The target is a DUF7673 domain-containing protein from Pseudomonadaceae, possibly a single domain of a longer chain. Its site combines a largely hydrophobic helical surface with polar loops and several acidic side chains.

Target sequence: MQTDIDKDIAALEQVWQQVNECQRHREAVSRSGLPALARLVVVAQGHSGQSAVVGRFLLGLYNGPEYPLDLTSLRALDLELHNDCLAVLAMDWSPEREVHELIENGPAIWRAFVKRWG

The starting binder is an antibody Fv: VH: QVQLQQSGPRLVRPSQTLSLTCAISGDSVKSNIKFWSWIRQSPSRGLEWLGRTYYVVMWLNDYAVSVKSRITVNPDTSRNQFTLQLNSVTPEDTALYYCARYAYNDDDDDGLEMYWGQGTLVTVSS VL: QSALTQPASVSGSPGQSITISCTGTSSDVLSSGDVSWYQQHPDKAPKVLLYRDSKRPSGVSSRFSGSKSGNTASLTISGLQAEDQADYHCSSEQGRYRYVFGGGTKLTVL

Here is the predicted structure of the unmutated complex.
């Protein structure tokens, strides 16, 4: 009885430590990921070849089964844009909100991305 | 209608900071994905884009590489304006300075909207 | 030195067509970015004529057209009119919405 209670307490403490570490991680990746997402949205609204790659990346995060991303297309991005994509992926590892929900007027913006890059 | 009204000193001494203000009417500086920009023009270098500020999920800035170490563009939501600060000026910074706002209309045909301030000639001289 | 090269001046007669070129100083400046064209009358701010290589904003005459091939962009003005006499500037977006401008072209209508 008492030994079983001690095992339960230790298990709860381990779960609590994992929850706290995940929360600290979410905060860290959001600090870099949100500005990166904002920059990528602006790029995807452009007309360049990099705009097309970024646009398809954002569609893949929105609906991967419908808009699968060719990973090697990311090689066409300059280093700053490539790193922004990585920062968004790091933020999106276990998301509480979808990428289009993080941006004001996001649903309309992503509908335009579907029309242009889908 | 969006209108941009510039203000600021017309003479700045070398090594000082050039400061200009662009007051906005007909729109909010915090409007989503509107680019509040500074552009200058001189006889020797023509038009030069300097930088911008804009709001998406937070305030962001992009600056031209040539001035990145000296430039700051800040929004002021309480006064509905944005400012240019260019540090450590030299006579090469003498130019006609414009503020501008541009944005793409997302609804149909993806149109461009662009508005310019009236221009401010700034002389950097002893 | 500008990253974009334009002729310093061009001229044409009323009713004719003219073309103003804009060429990158390196081989990939224009091929990787959006090109815009601006018209500037004396003592006035520039006005957008074309953006995204060839699109016209609302209110810009169809006499203005644009194209881009490789590292060269072109503005074509057909049916020249006296009010077309102005300076013309090209620009290119460099990466993350950083812009460079050409040196400008003075158009004289004779």
């Amino acid at each position: 009885m008492q030994t079983d209670i001690d095992k339960d307490i230790a298990a709860l403490e381990q779960v609590w430590q994992q929850v706290n570490e995940c929360q600290r991680h979410r905060e860290a990746v959001s600090r870099s990921g949100l500005p990166a997402l904002a920059r990528l949205v602006v790029v995807a609204q452009g007309h360049s070849g990099q705009s097309a790659v970024v646009g398809r990346f954002l569609l893949g995060l929105y609906n991967g089964p419908e808009y699968p991303l060719d990973l090697t297309s990311l090689r066409a991005l300059d280093l700053e844009l490539h790193n922004d994509c990585l920062a968004v992926l790091a933020m999106d590892w276990s998301p509480e909100r979808e990428v289009h929900e993080l941006i004001e007027n996001g649903p309309a913006i992503w509908r335009a991305f579907v029309k242009r890059w889908g | 209608q969006v209108q941009l009204q510039q203000s600021g000193p017309r003479l700045v001494r070398p090594s000082q900071t050039l400061s200009l203000t662009c007051a906005i009417s007909g729109d909010s500086v915090k409007s989503n994905i509107k680019f509040w920009s500074w552009i200058r023009q001189s006889p020797s270098r023509g038009l030069e884009w300097l930088g911008r500020t804009y709001y998406v999920v937070m305030w962001l800035n992009d600056y031209a590489v040539s001035v990145k170490s000296r430039i700051t563009v800040n929004p002021d939501t309480s006064r509905n304006q944005f400012t240019l600060q260019l540090n450590s000026v030299t006579p090469e910074d003498t130019a006609l300075y414009y503020c501008a706002r541009y944005a793409y209309n997302d609804d149909d045909d993806d149109g461009l909207e662009m508005y310019w301030g009236q221009g401010t000639l700034v002389t950097v001289s002893s | 030195q500008s990253a974009l090269t334009q002729p310093a001046s061009v001229s044409g007669s009323p009713g004719q067509s003219i073309t103003i070129s804009c060429t990158g100083t390196s081989s990939d400046v224009l091929s990787s970015g959006d090109v815009s064209w601006y018209q500037q009358h004396p003592d006035k701010a520039p006005k957008v004529l074309l953006y995204r290589d060839s699109k016209r904003p609302s209110g810009v005459s169809s006499r203005f057209s644009g194209s881009k091939s490789g590292n060269t962009a072109s503005l074509t003005i057909s049916g020249l009119q006296a009010e077309d006499q102005a300076d013309y500037h090209c620009s290119s977006e460099q990466g993350r919405y950083r812009y460079v401008f050409g040196g400008g072209t003075k158009l004289t209508v004779l």

All structures and outcomes described here are predicted by computation, and none comes from experiment. Numbering is sequential along each chain. Binder residues are marked VH or VL, and unmarked residues belong to the target.

## VH V56I/VL D53L

The interaction made by the VH V56I/VL D53L variant is predicted to lose strength against the starting design. VH V56, in CDR-H2, originally rests against A38 and I103, while VL D53, in CDR-L2, only grazes H47. The variant cannot be placed reliably on the target, so its contacts offer no explanation.

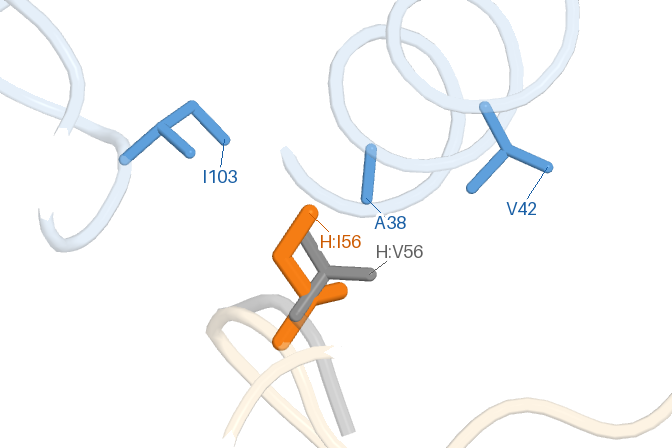
VH V56I is shown near A38, V42 and I103, with the old side chain gray, the new one orange and target residues blue. Throughout, dashed lines are the polar contacts of just the one model drawn; the description keeps to bonds found in a majority of the models.

## VL Y97F

Under VL Y97F, predicted affinity holds steady. Neither ring at this CDR-L3 position makes a lasting target contact, which suggests that the hydroxyl is dispensable. Elsewhere, VL D34 loses its hydrogen bond to the H47 backbone. The starting design remains the running best.

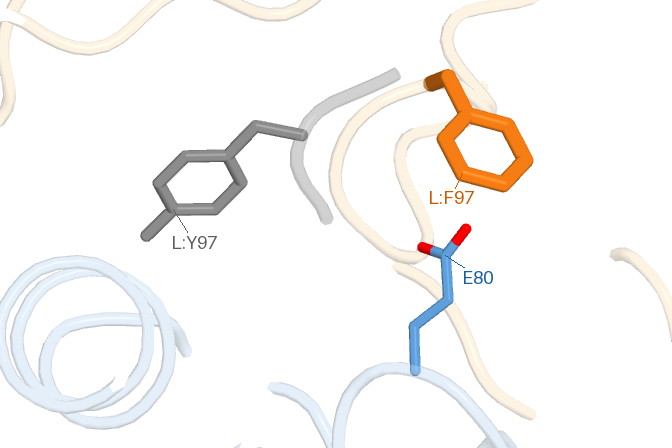
VL Y97F is shown near E80, with the old binder superposed on the new pose.

## VL R98S

For modelled binding, VL R98S is neutral. Serine gives up the salt bridge from CDR-L3 to E80 and makes no steady contact in return. An exposed ion pair may do little more than repay the cost of shedding water. The arginine is retained.

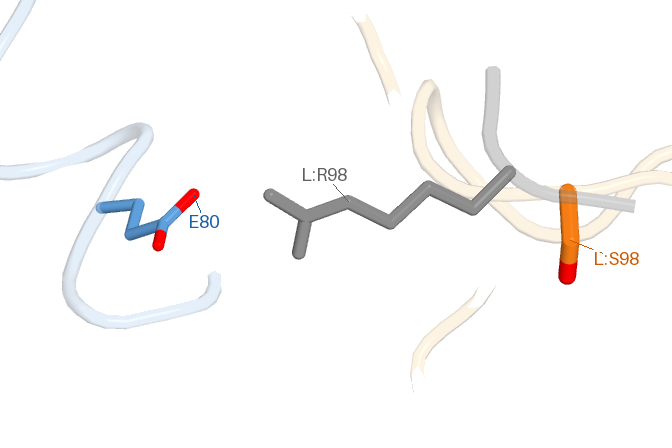
VL R98S is shown beside E80.

## VH V56L/VL G95N

In comparison to the running best, the binder carrying VH V56L/VL G95N shows a gain in predicted affinity. Leucine keeps A38 and I103 and also reaches V41. In CDR-L3, asparagine forms a hydrogen bond to D78 where glycine had no steady partner. Either could account for the gain, and both are carried forward.

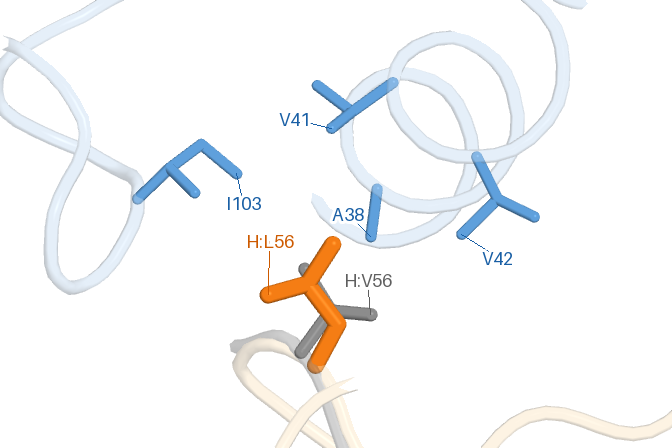
VH V56L is shown among A38, V41, V42 and I103.

## VH F35Y

The modelled interaction of the VH F35Y variant weakens greatly against the running best. The CDR-H1 phenylalanine lies against V42, whereas tyrosine only brushes V42 and Q45. The added hydroxyl probably fits poorly at this nonpolar contact and displaces the ring.

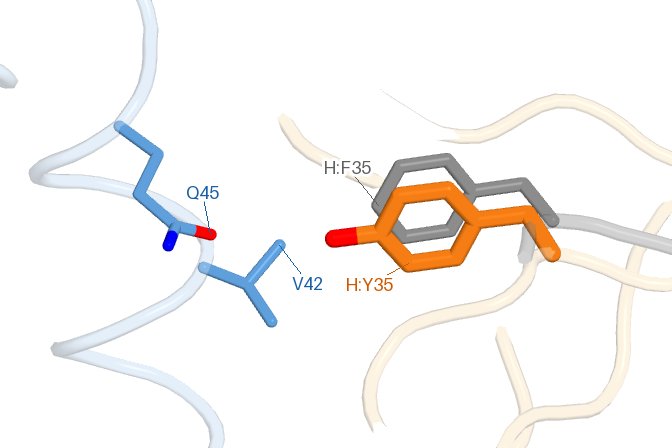
VH F35Y is shown with V42 and Q45.

## VL S32D

Under VL S32D, computed affinity goes up. The CDR-L1 serine bonds to G49 backbone to backbone, while aspartate engages that backbone through its side chain. A carboxylate is a good acceptor for a loop amide, which may explain the gain. Nearby, VL N95 gains Q50, and VL R96 leaves D84 and the like-charged R39 for V42 and Q45. The mutation joins the running best.

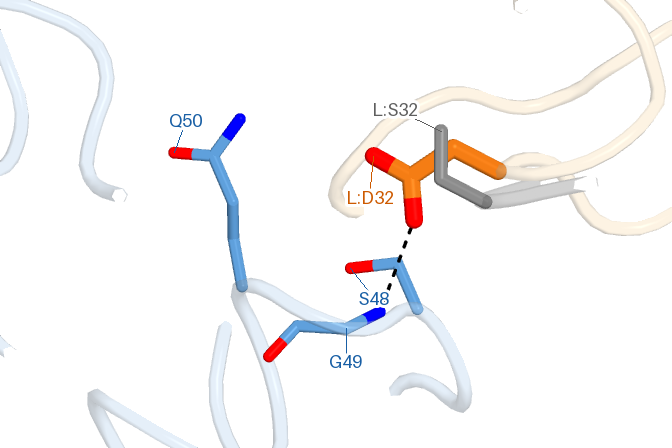
VL S32D is shown beside S48, G49 and Q50.

## VH N32R

For binding to the target, VH N32R is predicted to be strongly detrimental. The CDR-H1 asparagine donates a hydrogen bond to E104. Arginine merely lies against that residue despite its complementary charge, perhaps because it is too long to align. The bond from VL D32 to G49 also disappears.

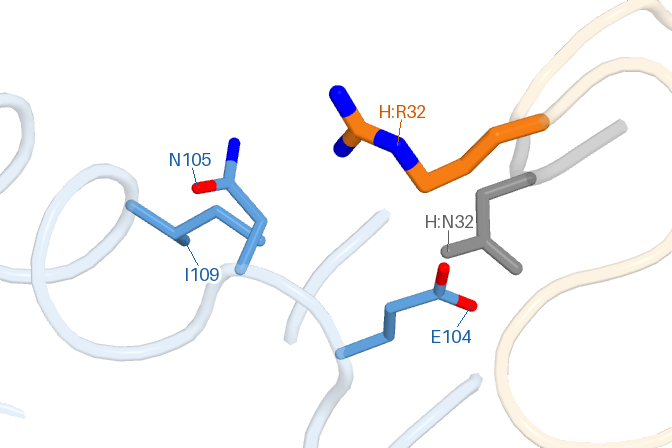
VH N32R is shown with E104, N105 and I109.

## VH V57P

Compared with the running best, the binder carrying VH V57P shows a loss of predicted affinity. Valine sits against I103, but proline only skims L102, I103 and E104, and neighbouring VH L56 loses A38. Proline's constrained backbone may distort this part of CDR-H2.

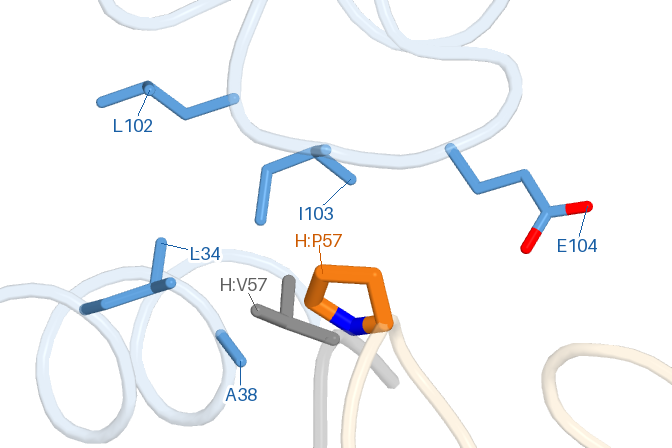
VH V57P is shown with L34, A38, L102, I103 and E104.

## VL D32T

The interaction made by the VL D32T variant is expected to be weaker than that of the running best. Threonine loses the hydrogen bond to the G49 backbone and scarcely reaches S48, while CDR-L3 contacts with Q50 and L81 lapse. Both serine and threonine trail aspartate, suggesting that a small hydroxyl side chain cannot replace the carboxylate.

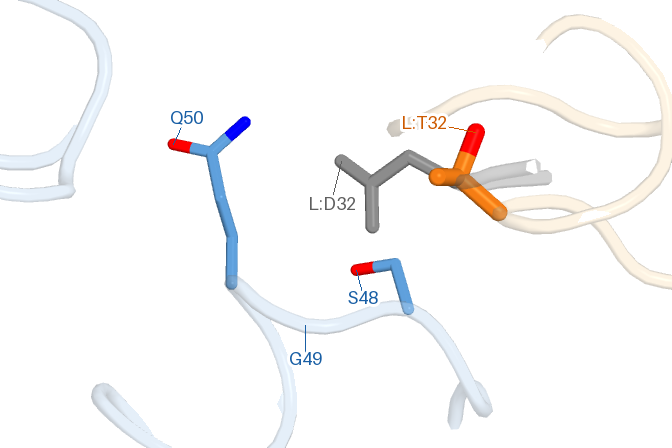
VL D32T is shown beside S48, G49 and Q50.

## VL D34H

Under VL D34H, modelled affinity goes down. The CDR-L1 histidine still lies against H47, but a bond between backbones replaces the aspartate's side-chain hydrogen bond. The binder shifts, possibly to accommodate the ring. VH Y104 gains contacts along Q45, G46 and H47, but VH V57 leaves I103, and the bonds from VL D32 to G49 and VL R52 to H47 break.

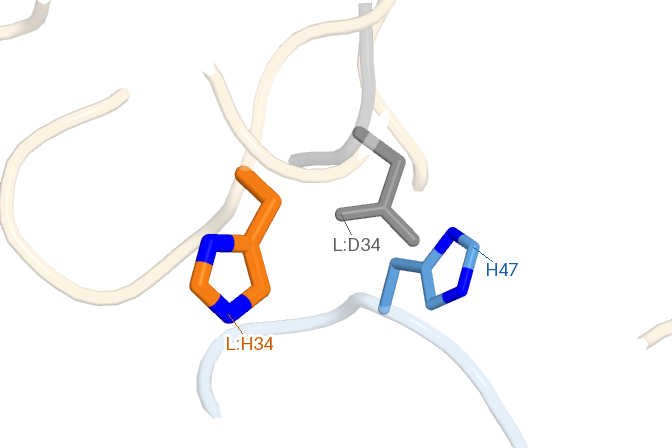
VL D34H is shown with H47.

## VL R96K/R98K

For predicted binding, VL R96K/R98K is neutral. VL R96 lies along V42, Q45 and G46 and hydrogen-bonds to Q45, while VL R98 pairs with D78 and E80. The lysines make only glancing contact, with D78 and E80 respectively. New contacts elsewhere, including a bond from VL R52 to the Q45 backbone, may compensate, but do not clearly explain the tolerance. Both arginines stay.

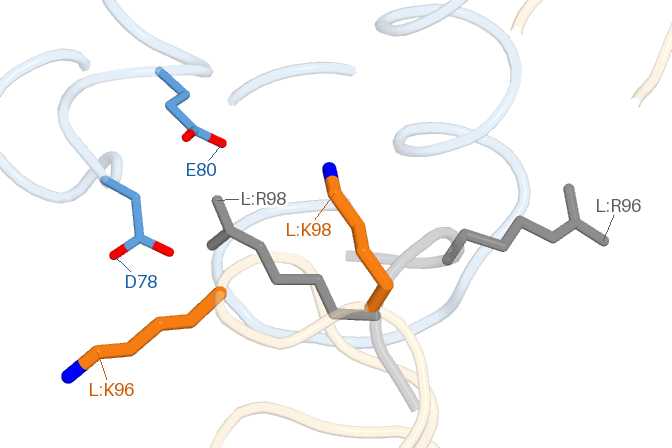
VL R96K/R98K is shown near D78 and E80, with the old binder superposed on the new pose.

## VL R98K

In comparison to the running best, the binder carrying VL R98K alone shows essentially no change in computed affinity. Lysine keeps the salt bridge to D78 and loses the one to E80, while VL Y97 gains a hydrogen bond to D78. As with serine, the position appears permissive. The running best is unchanged.

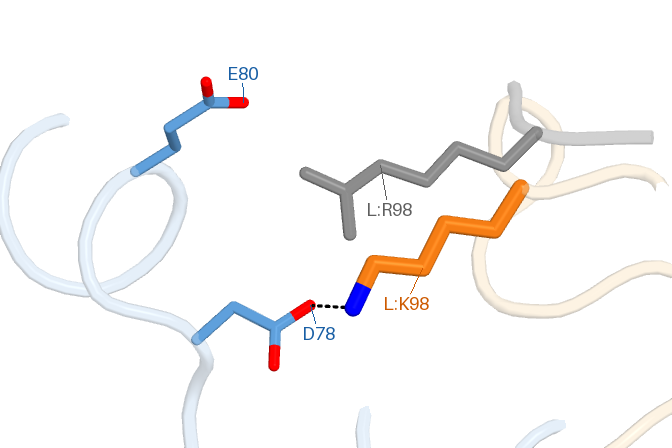
VL R98K is shown with D78 and E80.

## VH L56T/D108Q

The predicted interaction of the VH L56T/D108Q variant is far weaker than that of the running best. Leucine covers A38 and V41, whereas the shorter, polar threonine hardly meets the surface, and other contacts with I103, E104 and G49 vanish. VH D108, in CDR-H3, only grazes K115, and glutamine finds no steady partner. Lost hydrophobic packing is a plausible cause, although the two mutations are not separated.

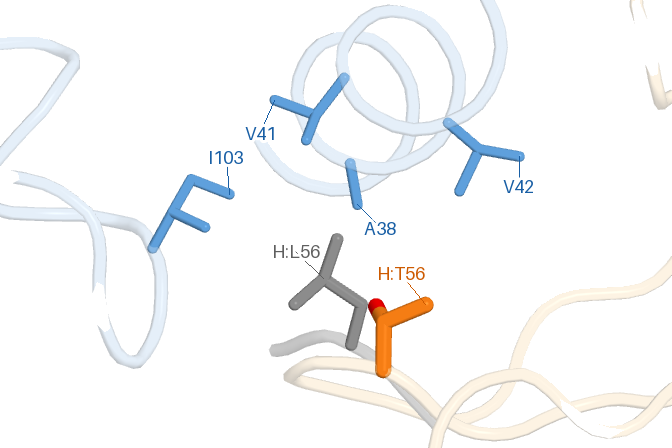
VH L56T is shown among A38, V41, V42 and I103.

## VH V57I

Under VH V57I, predicted affinity rises. Isoleucine preserves valine's contact with I103 and adds L34, L37 and A38. One extra carbon appears to fill the hydrophobic space between them while keeping the same branching near the backbone. The mutation is carried forward.

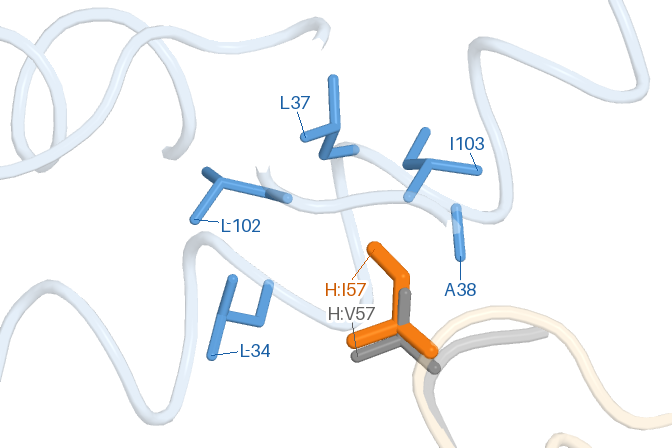
VH V57I is shown among L34, L37, A38, L102 and I103.

## VH I57W/D110Q

For modelled binding, VH I57W/D110Q is severely detrimental. Tryptophan retains L34, A38 and I103 but loses L37. In CDR-H3, glutamine forfeits both the aspartate's hydrogen bond to H47 and its salt bridge to R116. The loss could reflect excess bulk, the missing charge or both.

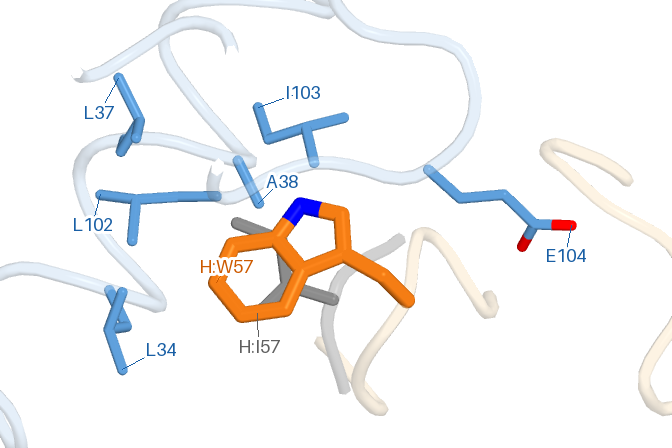
VH I57W is shown among L34, L37, A38, L102, I103 and E104.

## VH M58F

Relative to the running best, the binder carrying VH M58F shows a large loss of predicted affinity. Phenylalanine contacts L34 and P35 as methionine does, but adjacent VH I57 loses L37 and A38, and VL R98 parts from E80. The rigid ring may prop CDR-H2 away from a surface to which flexible methionine conforms.

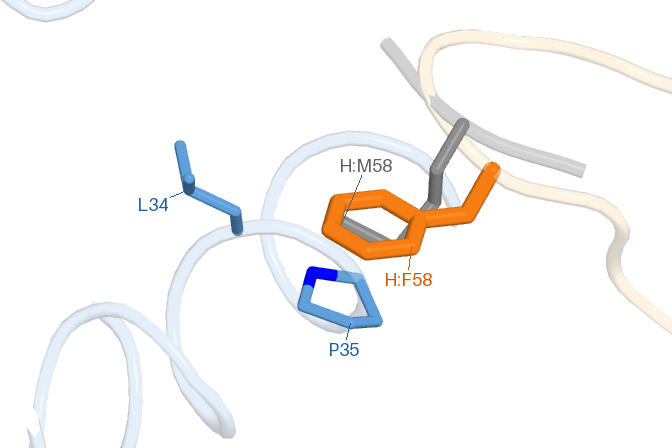
VH M58F is shown with L34 and P35.

## VL N95G/R96S

The interaction made by the VL N95G/R96S variant is computed to lose strength against the running best. Asparagine contacts V43 and Q50 and hydrogen-bonds to S48, while arginine spans V42, Q45 and G46 and bonds to the Q45 backbone. Their small replacements only brush the target, and salt bridges to R116 and E80 are lost elsewhere. Reduced coverage by CDR-L3 probably contributes, though each mutation's share is unknown.

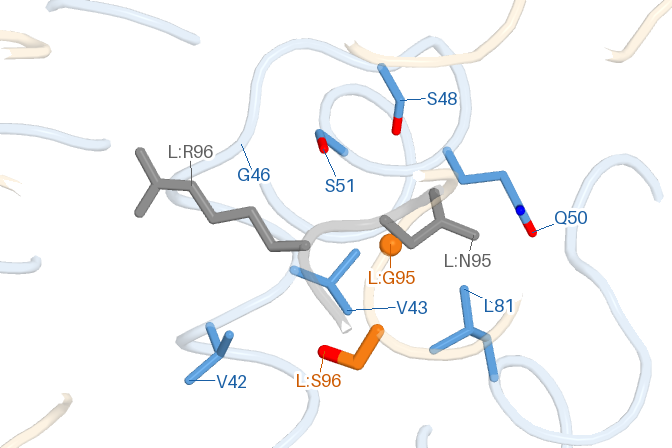
VL N95G/R96S is shown with V42, V43, G46, S48, Q50, S51 and L81.

## What the target wants from a binder

The best design overall carries VH V56L/V57I and VL S32D/G95N. It is predicted to bind far better than the starting design, and its interface is modelled with confidence.

Final sequence: VH: QVQLQQSGPRLVRPSQTLSLTCAISGDSVKSNIKFWSWIRQSPSRGLEWLGRTYYLIMWLNDYAVSVKSRITVNPDTSRNQFTLQLNSVTPEDTALYYCARYAYNDDDDDGLEMYWGQGTLVTVSS VL: QSALTQPASVSGSPGQSITISCTGTSSDVLSDGDVSWYQQHPDKAPKVLLYRDSKRPSGVSSRFSGSKSGNTASLTISGLQAEDQADYHCSSEQNRYRYVFGGGTKLTVL

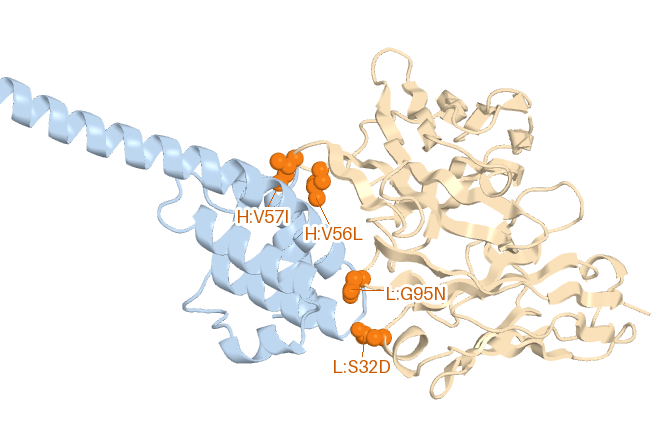
The final complex is shown with the target pale blue, the binder pale orange and the side chains that differ from the start as orange spheres.

On the helical surface formed by L34, P35, L37, A38 and V41, together with I103, the predictions favor medium-sized hydrophobic side chains: VH L56, VH I57, VH M58 and VH L60. The evidence is direct for isoleucine and methionine, whereas VH 56 changes only alongside other mutations and VH 60 is untested. Beside this patch, they favor phenylalanine at VH 35 against V42 and asparagine at VH 32 bonding to E104.

Along the stretch from Q45 to Q50, the predictions favor well-placed polar groups, most clearly aspartate at VL 32 and VL 34. VL N95 and VH D110 also bond to this stretch, though their support comes from paired mutations. Salt bridges from VL 98 seem to matter little, and lysines at VL 96 and VL 98 are tolerated together.

The predictions disfavor proline at VH 57, phenylalanine at VH 58, tyrosine at VH 35, arginine at VH 32, threonine at VL 32, histidine at VL 34, and shrinking VL 95 and VL 96 together. Across the site, close fit and hydrogen-bond geometry appear to count for more than added bulk or opposite charge alone.